# An antibody Fv against a VOC family protein

## The starting interface

The target is a VOC family protein from Pseudomonadota, possibly a single domain of it.

Target sequence: MAKILGLGGVFFKSKDPENLAKWYQKWLNMEMAFPYGMSFKPEAIPENGYQVWGAFKQETEYFMPGSKDYMFNLMVDDLDAMLEQLKPSGCQIMADTEKSEYGYFGWFIDPDGNKVELWQPPEKPPSE

Starting Fv: VH: EVQLVESGGGLVQPGRSLRLSCAASGFTFSFYTIHWARQVPGKGLEWVSGINIREGIKEYADSVKGRFAMSRDNAKNSLYLEMNSLRTEDTALYYCAKYERGPYGVYTKPRDVWGQGTTVTVSS VL: DIQMTQSPSSLSASVGDRVTITCRASQSVLKFLSWYQQKPGKAPKLLINSASTLQSGVPPWFSGSGSGTDFTLTISSLQPEDFATYYCQQYDYSIWTFGQGTKVEIK

This is the structural model for those sequences.
């Protein structure tokens, strides 16, 4: 029986894809490989990182204050450093961060109003 | 290390109110769903309410909707159950419990933690 | 709400017996079903999650199976310490629903 092996990509609409891509390249060090995107090779995923496909209930507030019915999760090598890099951009950075056995989490709103969850995966697998 | 401690139970008259507390230690609430369940003496477990902390979604059993409300205090790492218009059938041992597999449900060995319970007696 | 129906309500068995408890959901819960053990005066203890995943520290003579609406907890060789009441519990997002419980008595 056939099965899905993982996420092949995420594609979304932007009012200005070129300027959005330049913004991500400048502030998140995402080197664009084609107009207006890039790919991440499997080798870039940290040992305890993984891909997630998940639906949230329509009533969720987790994507606020983003303006979309979705939220991106982007893995980052160093959450604190990335949040410092984002400050001069003027984007809205959520004041709270989360730290647990599941890694470090932080959030910002990009120029299109997408909420982005930055996730630094843990160095050790979560305990039982 | 990971603990939930319920408190605030007691004897109250019908129609009155109580506030139960669930104090957490050894973990951060934000990655978990926290539940209240109760058990009437000599009977089975009944779910009362649950809150997904990250999403702010609260759910209540039909038997308590409109009478019970949950709230949280981040500074005290605590969840509260405000029980209003109490009835004799609300008499029970009340547990708080967490149940979560981790963010987005991706780990294979989820853990639950239950408190010891706090007793609520509603009687004249 | 999803109704969970356990069968039987109670049973008596001897040490070493194979015991089977069933749980039926009023609509599909996929694999989001847990089994709990509760001894008198104690908080419930999670035995099995996701229909079949045995929790750490749970004896190997416990097992679970099923998906959708029909689920089974099996105790392959009943031990004296397994006298308890057993509950199935479906979980959705932030909602639980318990079965009415099955009391297992040792003959």
């Amino acid at each position: 029986m056939a099965k899905i092996l993982g996420l092949g990509g995420v594609f979304f609409k932007s009012k200005d894809p070129e300027n959005l891509a330049k913004w991500y390249q400048k502030w998140l060090n995402m080197e664009m490989a084609f107009p207006y995107g890039m790919s991440f090779k499997p080798e870039a995923i940290p040992e305890n990182g993984y891909q997630v496909w998940g639906a949230f209930k329509q009533e969720t507030e987790y994507f606020m204050p983003g303006s979309k019915d979705y939220m991106f999760n982007l893995m980052v090598d160093d959450l604190d450093a990335m949040l410092e890099q984002l400050k001069p951009s003027g984007c809205q950075i959520m004041a709270d961060t989360e730290k647990s056995e599941y890694g470090y989490f932080g959030w910002f709103i990009d120029p299109d109003g997408n909420k982005v969850e930055l996730w630094q995966p843990p160095e050790k697998p979560p305990s039982e | 290390e990971v603990q939930l401690v319920e408190s605030g139970g007691g004897l109250v008259q019908p129609g009155r109110s109580l506030r139960l507390s669930c104090a957490a230690s050894g973990f951060t609430f934000s990655f978990y769903t926290i539940h209240w369940a109760r058990q009437v003496p000599g009977k089975g477990l009944e779910w009362v309410s649950g809150i997904n902390i990250r999403e702010g979604i609260k759910e209540y059993a039909d038997s308590v909707k409109g009478r019970f409300a949950m709230s949280r205090d981040n500074a005290k790492n605590s969840l509260y159950l405000e029980m209003n218009s109490l009835r004799t059938e609300d008499t029970a041992l009340y547990y708080c419990a967490k149940y979560e597999r981790g963010p987005y449900g991706v780990y294979t060995k989820p853990r639950d933690v239950w408190g010891q319970g706090t007793t609520v007696t509603v009687s004249s | 709400d999803i109704q969970m129906t356990q069968s039987p309500s109670s049973l008596s068995a001897s040490v070493g017996d194979r015991v089977t408890i069933t749980c039926r959901a009023s609509q599909s819960v996929l694999k989001f079903l847990s089994w709990y053990q509760q001894k008198p005066g104690k908080a419930p203890k999670l035995l099995i999650n996701s229909a079949s995943t045995l929790q750490s520290g749970v004896p190997p003579w416990f097992s679970g199976s099923g998906s959708g609406t029909d689920f089974t907890l099996t105790i392959s060789s009943l031990q004296p310490e397994d006298f308890a009441t057993y509950y199935c519990q479906q979980y959705d997002y932030s909602i639980w629903t318990f079965g009415q419980g099955t009391k297992v008595e040792i003959k």

All structures and binding outcomes here come from computation, not measurement. Binder residues carry H: or L: for the heavy or light chain and are numbered sequentially along each, not by an antibody scheme. Unprefixed residues belong to the target.

The heavy chain makes most of the starting contacts. CDR-H1 lies against Glu98, Ser100, Tyr102 and Phe105, while CDR-H2 follows the stretch from Phe56 to Tyr62. CDR-H3 reaches Tyr50, Val52, Tyr102 and the strand residues Phe105 and Glu117, and CDR-L3 meets Lys57. Each mutant is built on and compared with the reference, the best design up to that point.

## CDR-H1 and CDR-H2

The first mutant changes H:phenylalanine 31 to tyrosine and H:arginine 54 to tyrosine. H:Phe31 rests on Glu98, Ser100, Tyr102 and Phe105, while H:Arg54 packs and hydrogen-bonds with Tyr62 and forms a salt bridge with Glu117. The mutant is predicted to perform far worse than the reference. It has no reliable pose, and the added hydroxyl cannot be separated from the lost charge as a cause.

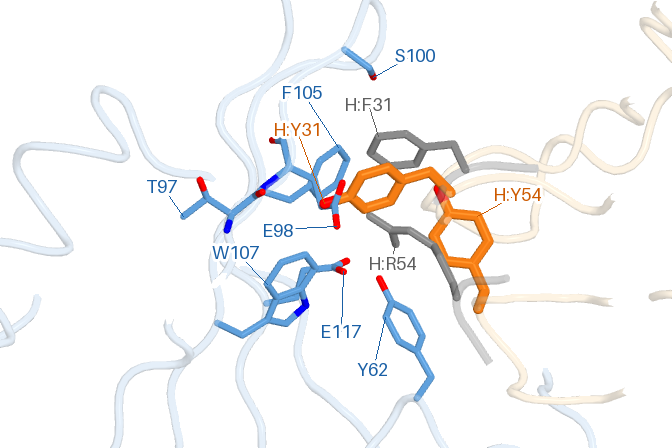
Tyrosines at H:31 and H:54 laid onto the reference pose near Tyr62, Phe105 and Glu117, with old side chains gray, new ones orange and target residues blue. Dashes in these pictures mark polar contacts in a single prediction; some don't hold up in repeat predictions, and the text doesn't count them.

Next comes H:glutamate 55 to threonine. The glutamate lies against Phe56 and Thr60 and hydrogen-bonds to Thr60, and its backbone bonds to that of Glu61. The binder bearing threonine is predicted to hold the target better and becomes the reference. Threonine keeps the Phe56 contact and the backbone bond. H:Phe29 gains Ser100 and Tyr102 and H:Ile57 gains Glu59, while H:Phe31 leaves Glu98 and H:Tyr107 leaves Tyr50. A short, neutral side chain plausibly suits a site flanked by Glu59 and Glu61.

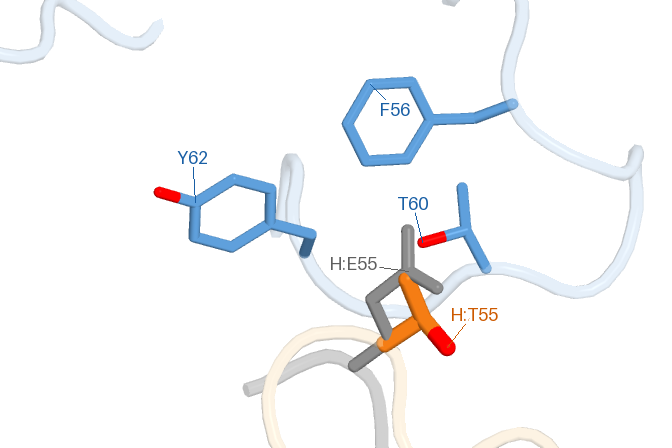
H:Glu55 to threonine, beside Phe56, Thr60 and Tyr62.

## CDR-H3 at Tyr50 and Val52

H:tyrosine 104 to phenylalanine removes a hydroxyl from a residue that packs against Val52 and Tyr62 and hydrogen-bonds to Tyr62 and Glu117. In the prediction, the mutant binds more weakly. The new ring contacts Tyr50, Val52, Asn73, Phe105 and Trp119, but H:Phe29 leaves Ser100 and Tyr102, and H:Pro103 loses a backbone hydrogen bond to Tyr50. In this background, the new packing apparently fails to repay those losses and the hydroxyl's bonds.

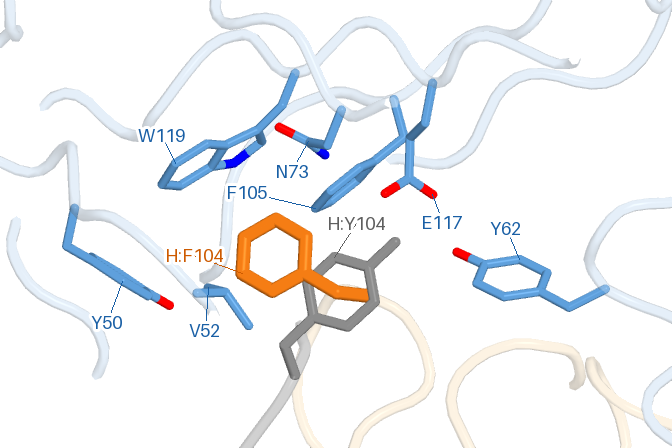
H:Tyr104 to phenylalanine among Val52, Tyr62, Glu117 and Trp119, with the old binder laid onto the new pose.

H:valine 106 to arginine replaces a side chain that leans on Tyr50. The computed verdict is a severely impaired binder. No dependable pose emerges, perhaps because a long, charged side chain cannot fit where the compact valine sits.

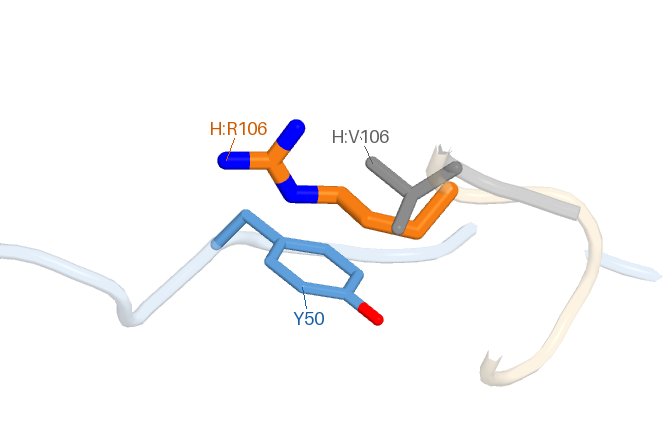
H:Val106 to arginine, next to Tyr50.

## Side chains across the heavy-chain loops

One mutant combines H:phenylalanine 29 to alanine, H:arginine 54 to leucine and H:tyrosine 104 to phenylalanine. H:Phe29 covers Ser100 and Tyr102, H:Arg54 engages Tyr62 and now Glu98, and H:Tyr104 touches Val52, Tyr62 and Glu117. The set is a large downgrade to predicted binding. Its placement is uncertain, and the loss cannot be assigned to one edit.

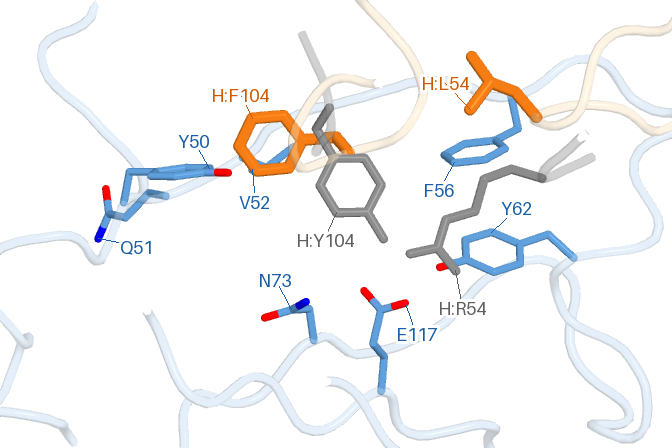
H:Tyr104 to phenylalanine and H:Arg54 to leucine near Val52, Tyr62 and Glu117, with the mutant laid onto the reference pose.

H:phenylalanine 31 to isoleucine alters a residue whose steady partner is now Phe105. This mutant is predicted to perform far worse. It finds no convincing pose, which suggests that a branched aliphatic group cannot stand in for the flat ring against this aromatic patch.

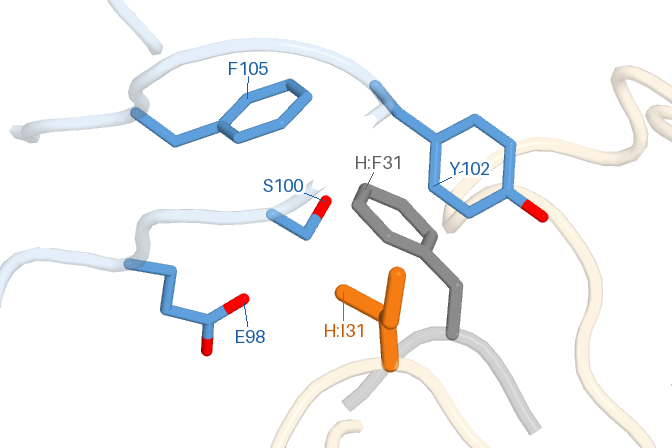
H:Phe31 to isoleucine, near Glu98, Tyr102 and Phe105.

Another mutant joins H:phenylalanine 29 to serine, H:tyrosine 104 to phenylalanine and L:threonine 53 to arginine. H:Phe29 lies on Ser100 and Tyr102, H:Tyr104 still meets Val52, Tyr62 and Glu117, and L:Thr53 in CDR-L2 has no lasting contact. This binder is expected to grip better, and all three edits carry forward. H:Ser29 keeps Tyr102, H:Phe104 packs against Val52 and Trp119, and H:Phe31 regains Tyr102, while L:Arg53 stays unengaged. Since H:Phe104 alone was unfavorable, its effect seems to depend on the accompanying edits.

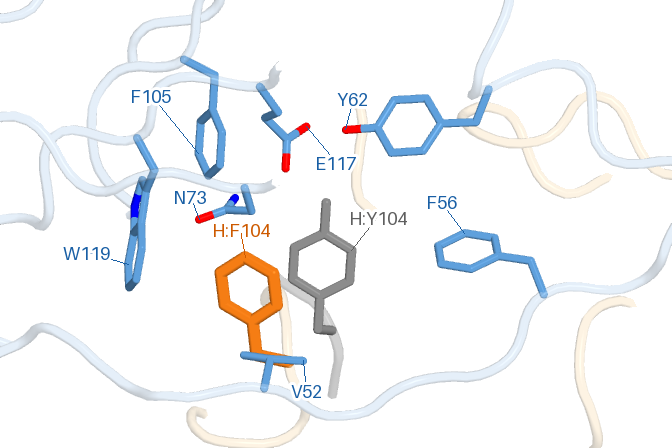
H:Tyr104 to phenylalanine, with Val52, Tyr62, Glu117 and Trp119.

## The Glu98 loop and Tyr62

H:serine 30 to lysine changes a residue that hydrogen-bonds to Glu98 through both side chain and backbone. The mutant is computed to bind more tightly and becomes the reference. Lysine keeps the backbone bond and forms a salt bridge with Asp96, although H:Arg54 loses one with Glu117. A long, positive side chain probably complements this acidic stretch.

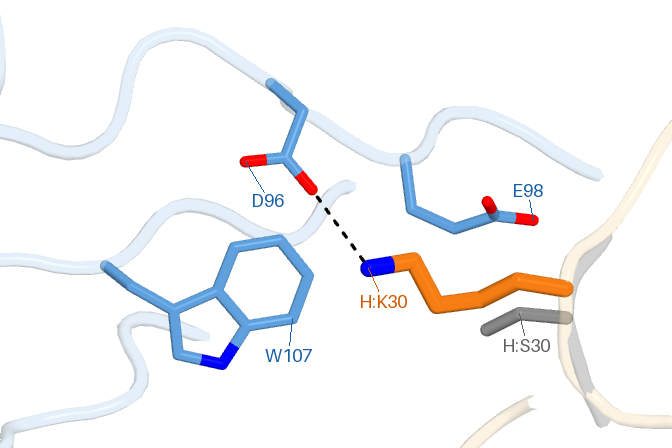
H:Ser30 to lysine, with Asp96, Glu98 and Trp107.

H:arginine 54 to tryptophan is tested with H:arginine 101 to lysine and H:glycine 102 to proline. H:Arg54 now lies against Phe56 and Tyr62, and the other two only graze Tyr102. The predicted verdict is a much poorer binder. H:Trp54 retains only Tyr62, and H:Lys101 has no stable partner. H:Pro102 and H:Glu100 meet Tyr102, but H:Pro103 comes off Tyr102 and Phe105. Proline may distort CDR-H3, though no edit is isolated.

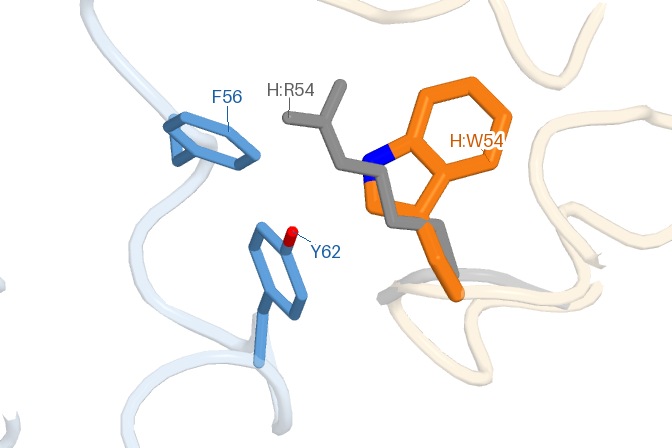
H:Arg54 to tryptophan, beside Phe56 and Tyr62.

The next set is H:serine 29 to aspartate, H:arginine 54 to tyrosine and H:lysine 109 to serine. H:Ser29 brushes Glu98, Ser100 and Tyr102, H:Arg54 rests on Phe56 and Tyr62, and H:Lys109 touches Glu128. Together they amount to a steep downgrade in modelled binding. No trustworthy pose results. Each edit makes the binder more negative against a largely acidic surface, which may contribute.

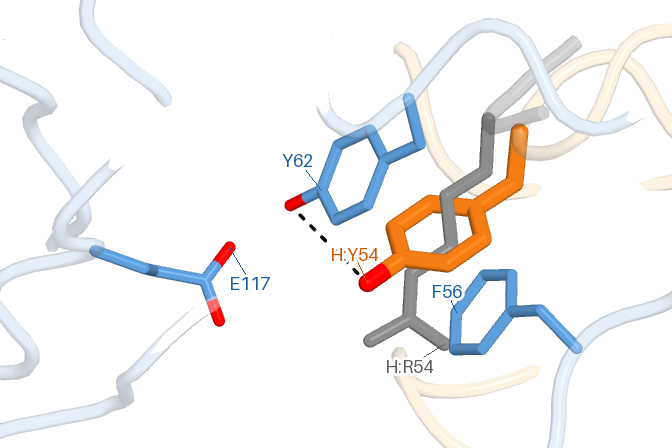
H:Arg54 to tyrosine, near Phe56, Tyr62 and Glu117.

## CDR-H3 from Trp119 to the target's C terminus

H:phenylalanine 104 to tyrosine restores the hydroxyl to a ring that sits among Tyr50, Val52, Phe105 and Trp119. The mutant is predicted to perform worse. Tyrosine recovers the hydrogen bond to Glu117, and H:Pro103 its backbone bond to Tyr50, but the ring packs only on Val52. This position seems to trade polar bonds against aromatic packing, and the present background favors packing.

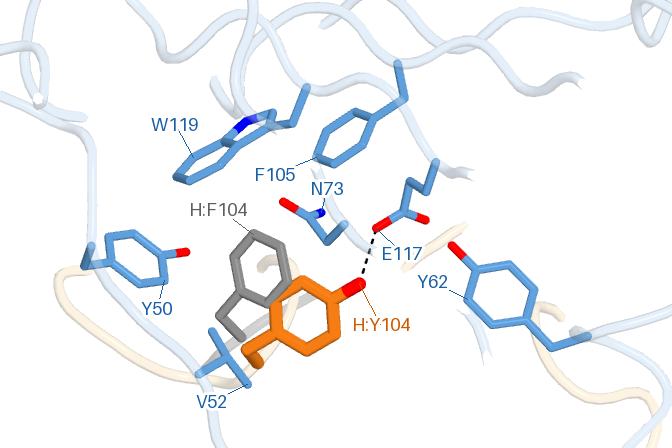
H:Phe104 to tyrosine, among Tyr50, Val52, Phe105, Glu117 and Trp119.

H:arginine 111 to lysine edits the salt-bridge partner of Glu101. The binder bearing lysine is expected to hold about as well as the reference, which stays unchanged. The bridge persists, though H:Lys109 slips off Glu128. Either positive group appears to serve.

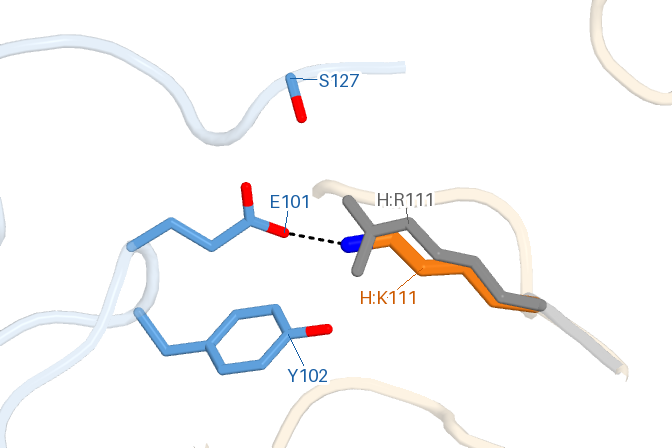
H:Arg111 to lysine, near Glu101, Tyr102 and Ser127.

H:threonine 108 to lysine replaces a residue resting on Pro126. Mutant and reference are predicted to bind about equally, and threonine is kept. Lysine gives up Pro126 and only skims Glu128, so this edge of the interface seems tolerant.

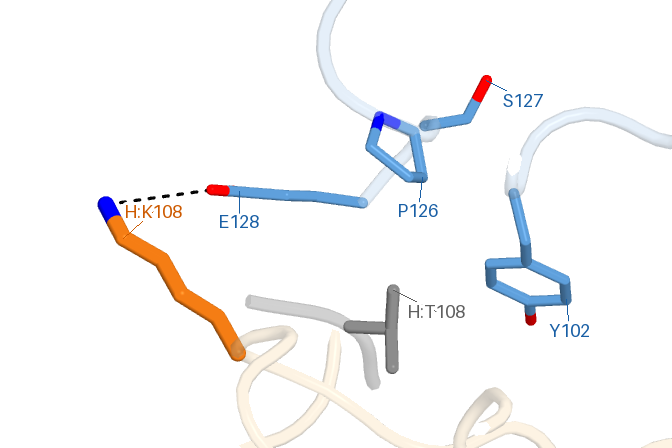
H:Thr108 to lysine, near Pro126, Ser127 and Glu128.

## Contacts at Tyr102, Phe105 and Tyr50

A further mutant carries H:threonine 28 to serine, H:phenylalanine 31 to histidine and L:tyrosine 93 to glycine. H:Thr28 lightly touches Glu98 through Ser100, and H:Phe31 packs against Glu98, Tyr102 and Phe105. L:Tyr93 lies on Lys57 and hydrogen-bonds to the Ala55 backbone. The computed verdict is an impaired binder. H:Ser28 behaves much like threonine, H:His31 exchanges packing for a hydrogen bond to Glu98, and L:Gly93 loses contact. Glu98 also gains a salt bridge with H:Arg54 and loses its bond to the H:Lys30 backbone. Lost ring packing at either site could be responsible.

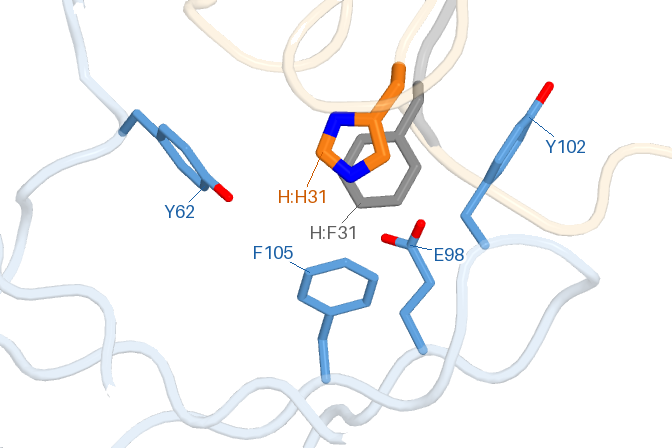
H:Phe31 to histidine, with Glu98, Tyr102 and Phe105.

H:glycine 102 to methionine is paired with H:tyrosine 107 to glutamine. The glycine scarcely reaches Tyr102, while the tyrosine packs against Tyr50. The pair is a downgrade to predicted binding. Methionine settles on Tyr102 and Phe105, and H:Arg54 and H:Glu100 gain contacts, but H:Pro103 leaves Phe105 and glutamine engages nothing steadily. Displacement of the proline and loss of the ring are both plausible causes.

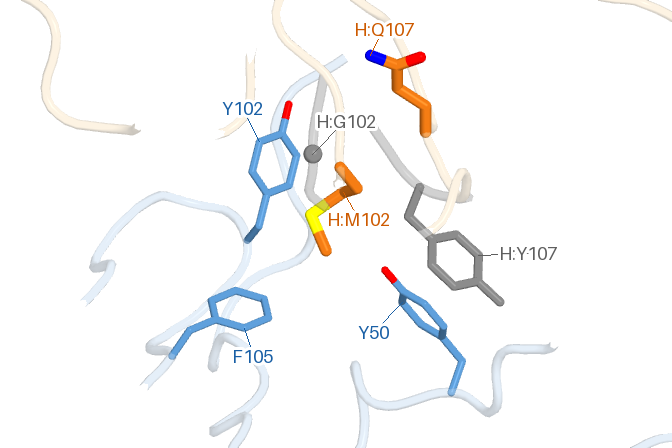
H:Tyr107 to glutamine and H:Gly102 to methionine near Tyr50, Tyr102 and Phe105, with the old binder laid onto the new pose.

H:tyrosine 107 to aspartate changes the same partner of Tyr50 on its own. The mutant is predicted to perform worse. Like glutamine, aspartate makes no persistent contact, suggesting that smaller polar groups cannot replace the ring's packing.

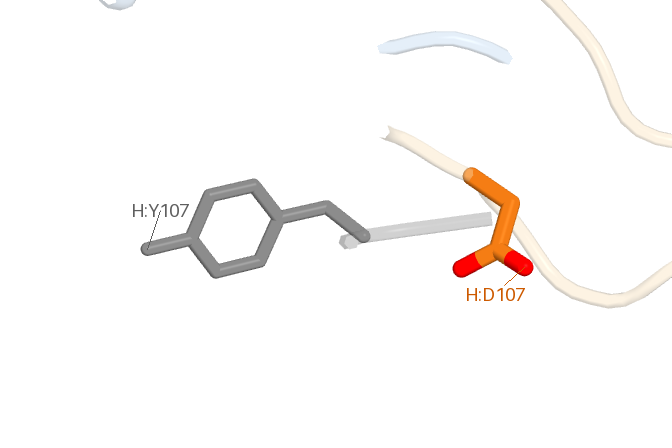
H:Tyr107 to aspartate, with the old binder laid onto the new pose and no target residue near enough to draw.

## CDR-H3 and CDR-L3

H:arginine 101 to tyrosine comes with L:serine 94 to aspartate. The arginine grazes Tyr102, and the serine has no regular partner. The binder bearing both is predicted to hold the target better and becomes the reference. H:Tyr101 remains marginal, whereas L:Asp94 and L:Asp92 each gain a salt bridge with Lys57, which L:Tyr93 no longer packs against. Charge pairing is the likelier explanation, although neither edit is tested alone.

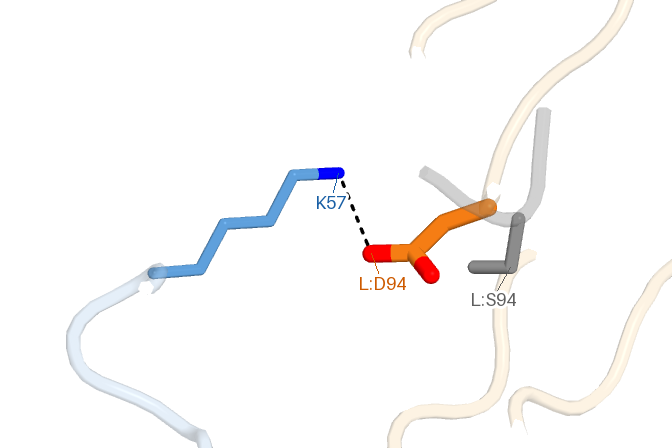
L:Ser94 to aspartate, beside Lys57.

## The interface as a whole

This last reference is the best design overall, with a confidently modelled interface and predicted binding far better than the start. It carries H:Ser29, H:Lys30, H:Thr55, H:Tyr101, H:Phe104, L:Arg53 and L:Asp94.

Final Fv: VH: EVQLVESGGGLVQPGRSLRLSCAASGFTSKFYTIHWARQVPGKGLEWVSGINIRTGIKEYADSVKGRFAMSRDNAKNSLYLEMNSLRTEDTALYYCAKYEYGPFGVYTKPRDVWGQGTTVTVSS VL: DIQMTQSPSSLSASVGDRVTITCRASQSVLKFLSWYQQKPGKAPKLLINSASRLQSGVPPWFSGSGSGTDFTLTISSLQPEDFATYYCQQYDYDIWTFGQGTKVEIK

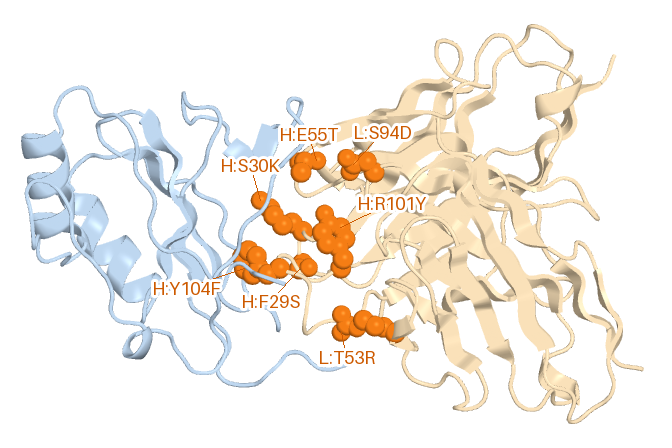
The final complex, with the target pale blue, the binder pale orange and side chains that differ from the start as orange spheres.

The predictions favor an aromatic core. Phenylalanine at H:31 and proline at H:103 cover Tyr102 and Phe105, and tyrosine at H:107 meets Tyr50. H:104 needs a ring suited to its background: in the later designs, phenylalanine packed among Tyr50, Val52, Phe105 and Trp119 is preferred to tyrosine.

Around that core, they favor complementary charge. Lysine suits H:30 by the acidic Asp96 and Glu98, although the final model shows it packing on Glu98 and Trp107 without the Asp96 bridge. Either arginine or lysine at H:111 pairs with Glu101, and neutral threonine is preferred to glutamate at H:55. Acidic side chains fit opposite Lys57, where L:Asp92, L:Asp94 and H:Glu59 gather.

The predictions argue against isoleucine at H:31, arginine at H:106 and smaller polar residues at H:107. They also support keeping H:Arg54 against Phe56 and Tyr62 and H:Gly102 beside the proline, more tentatively, because the unfavorable replacements there always came with other edits.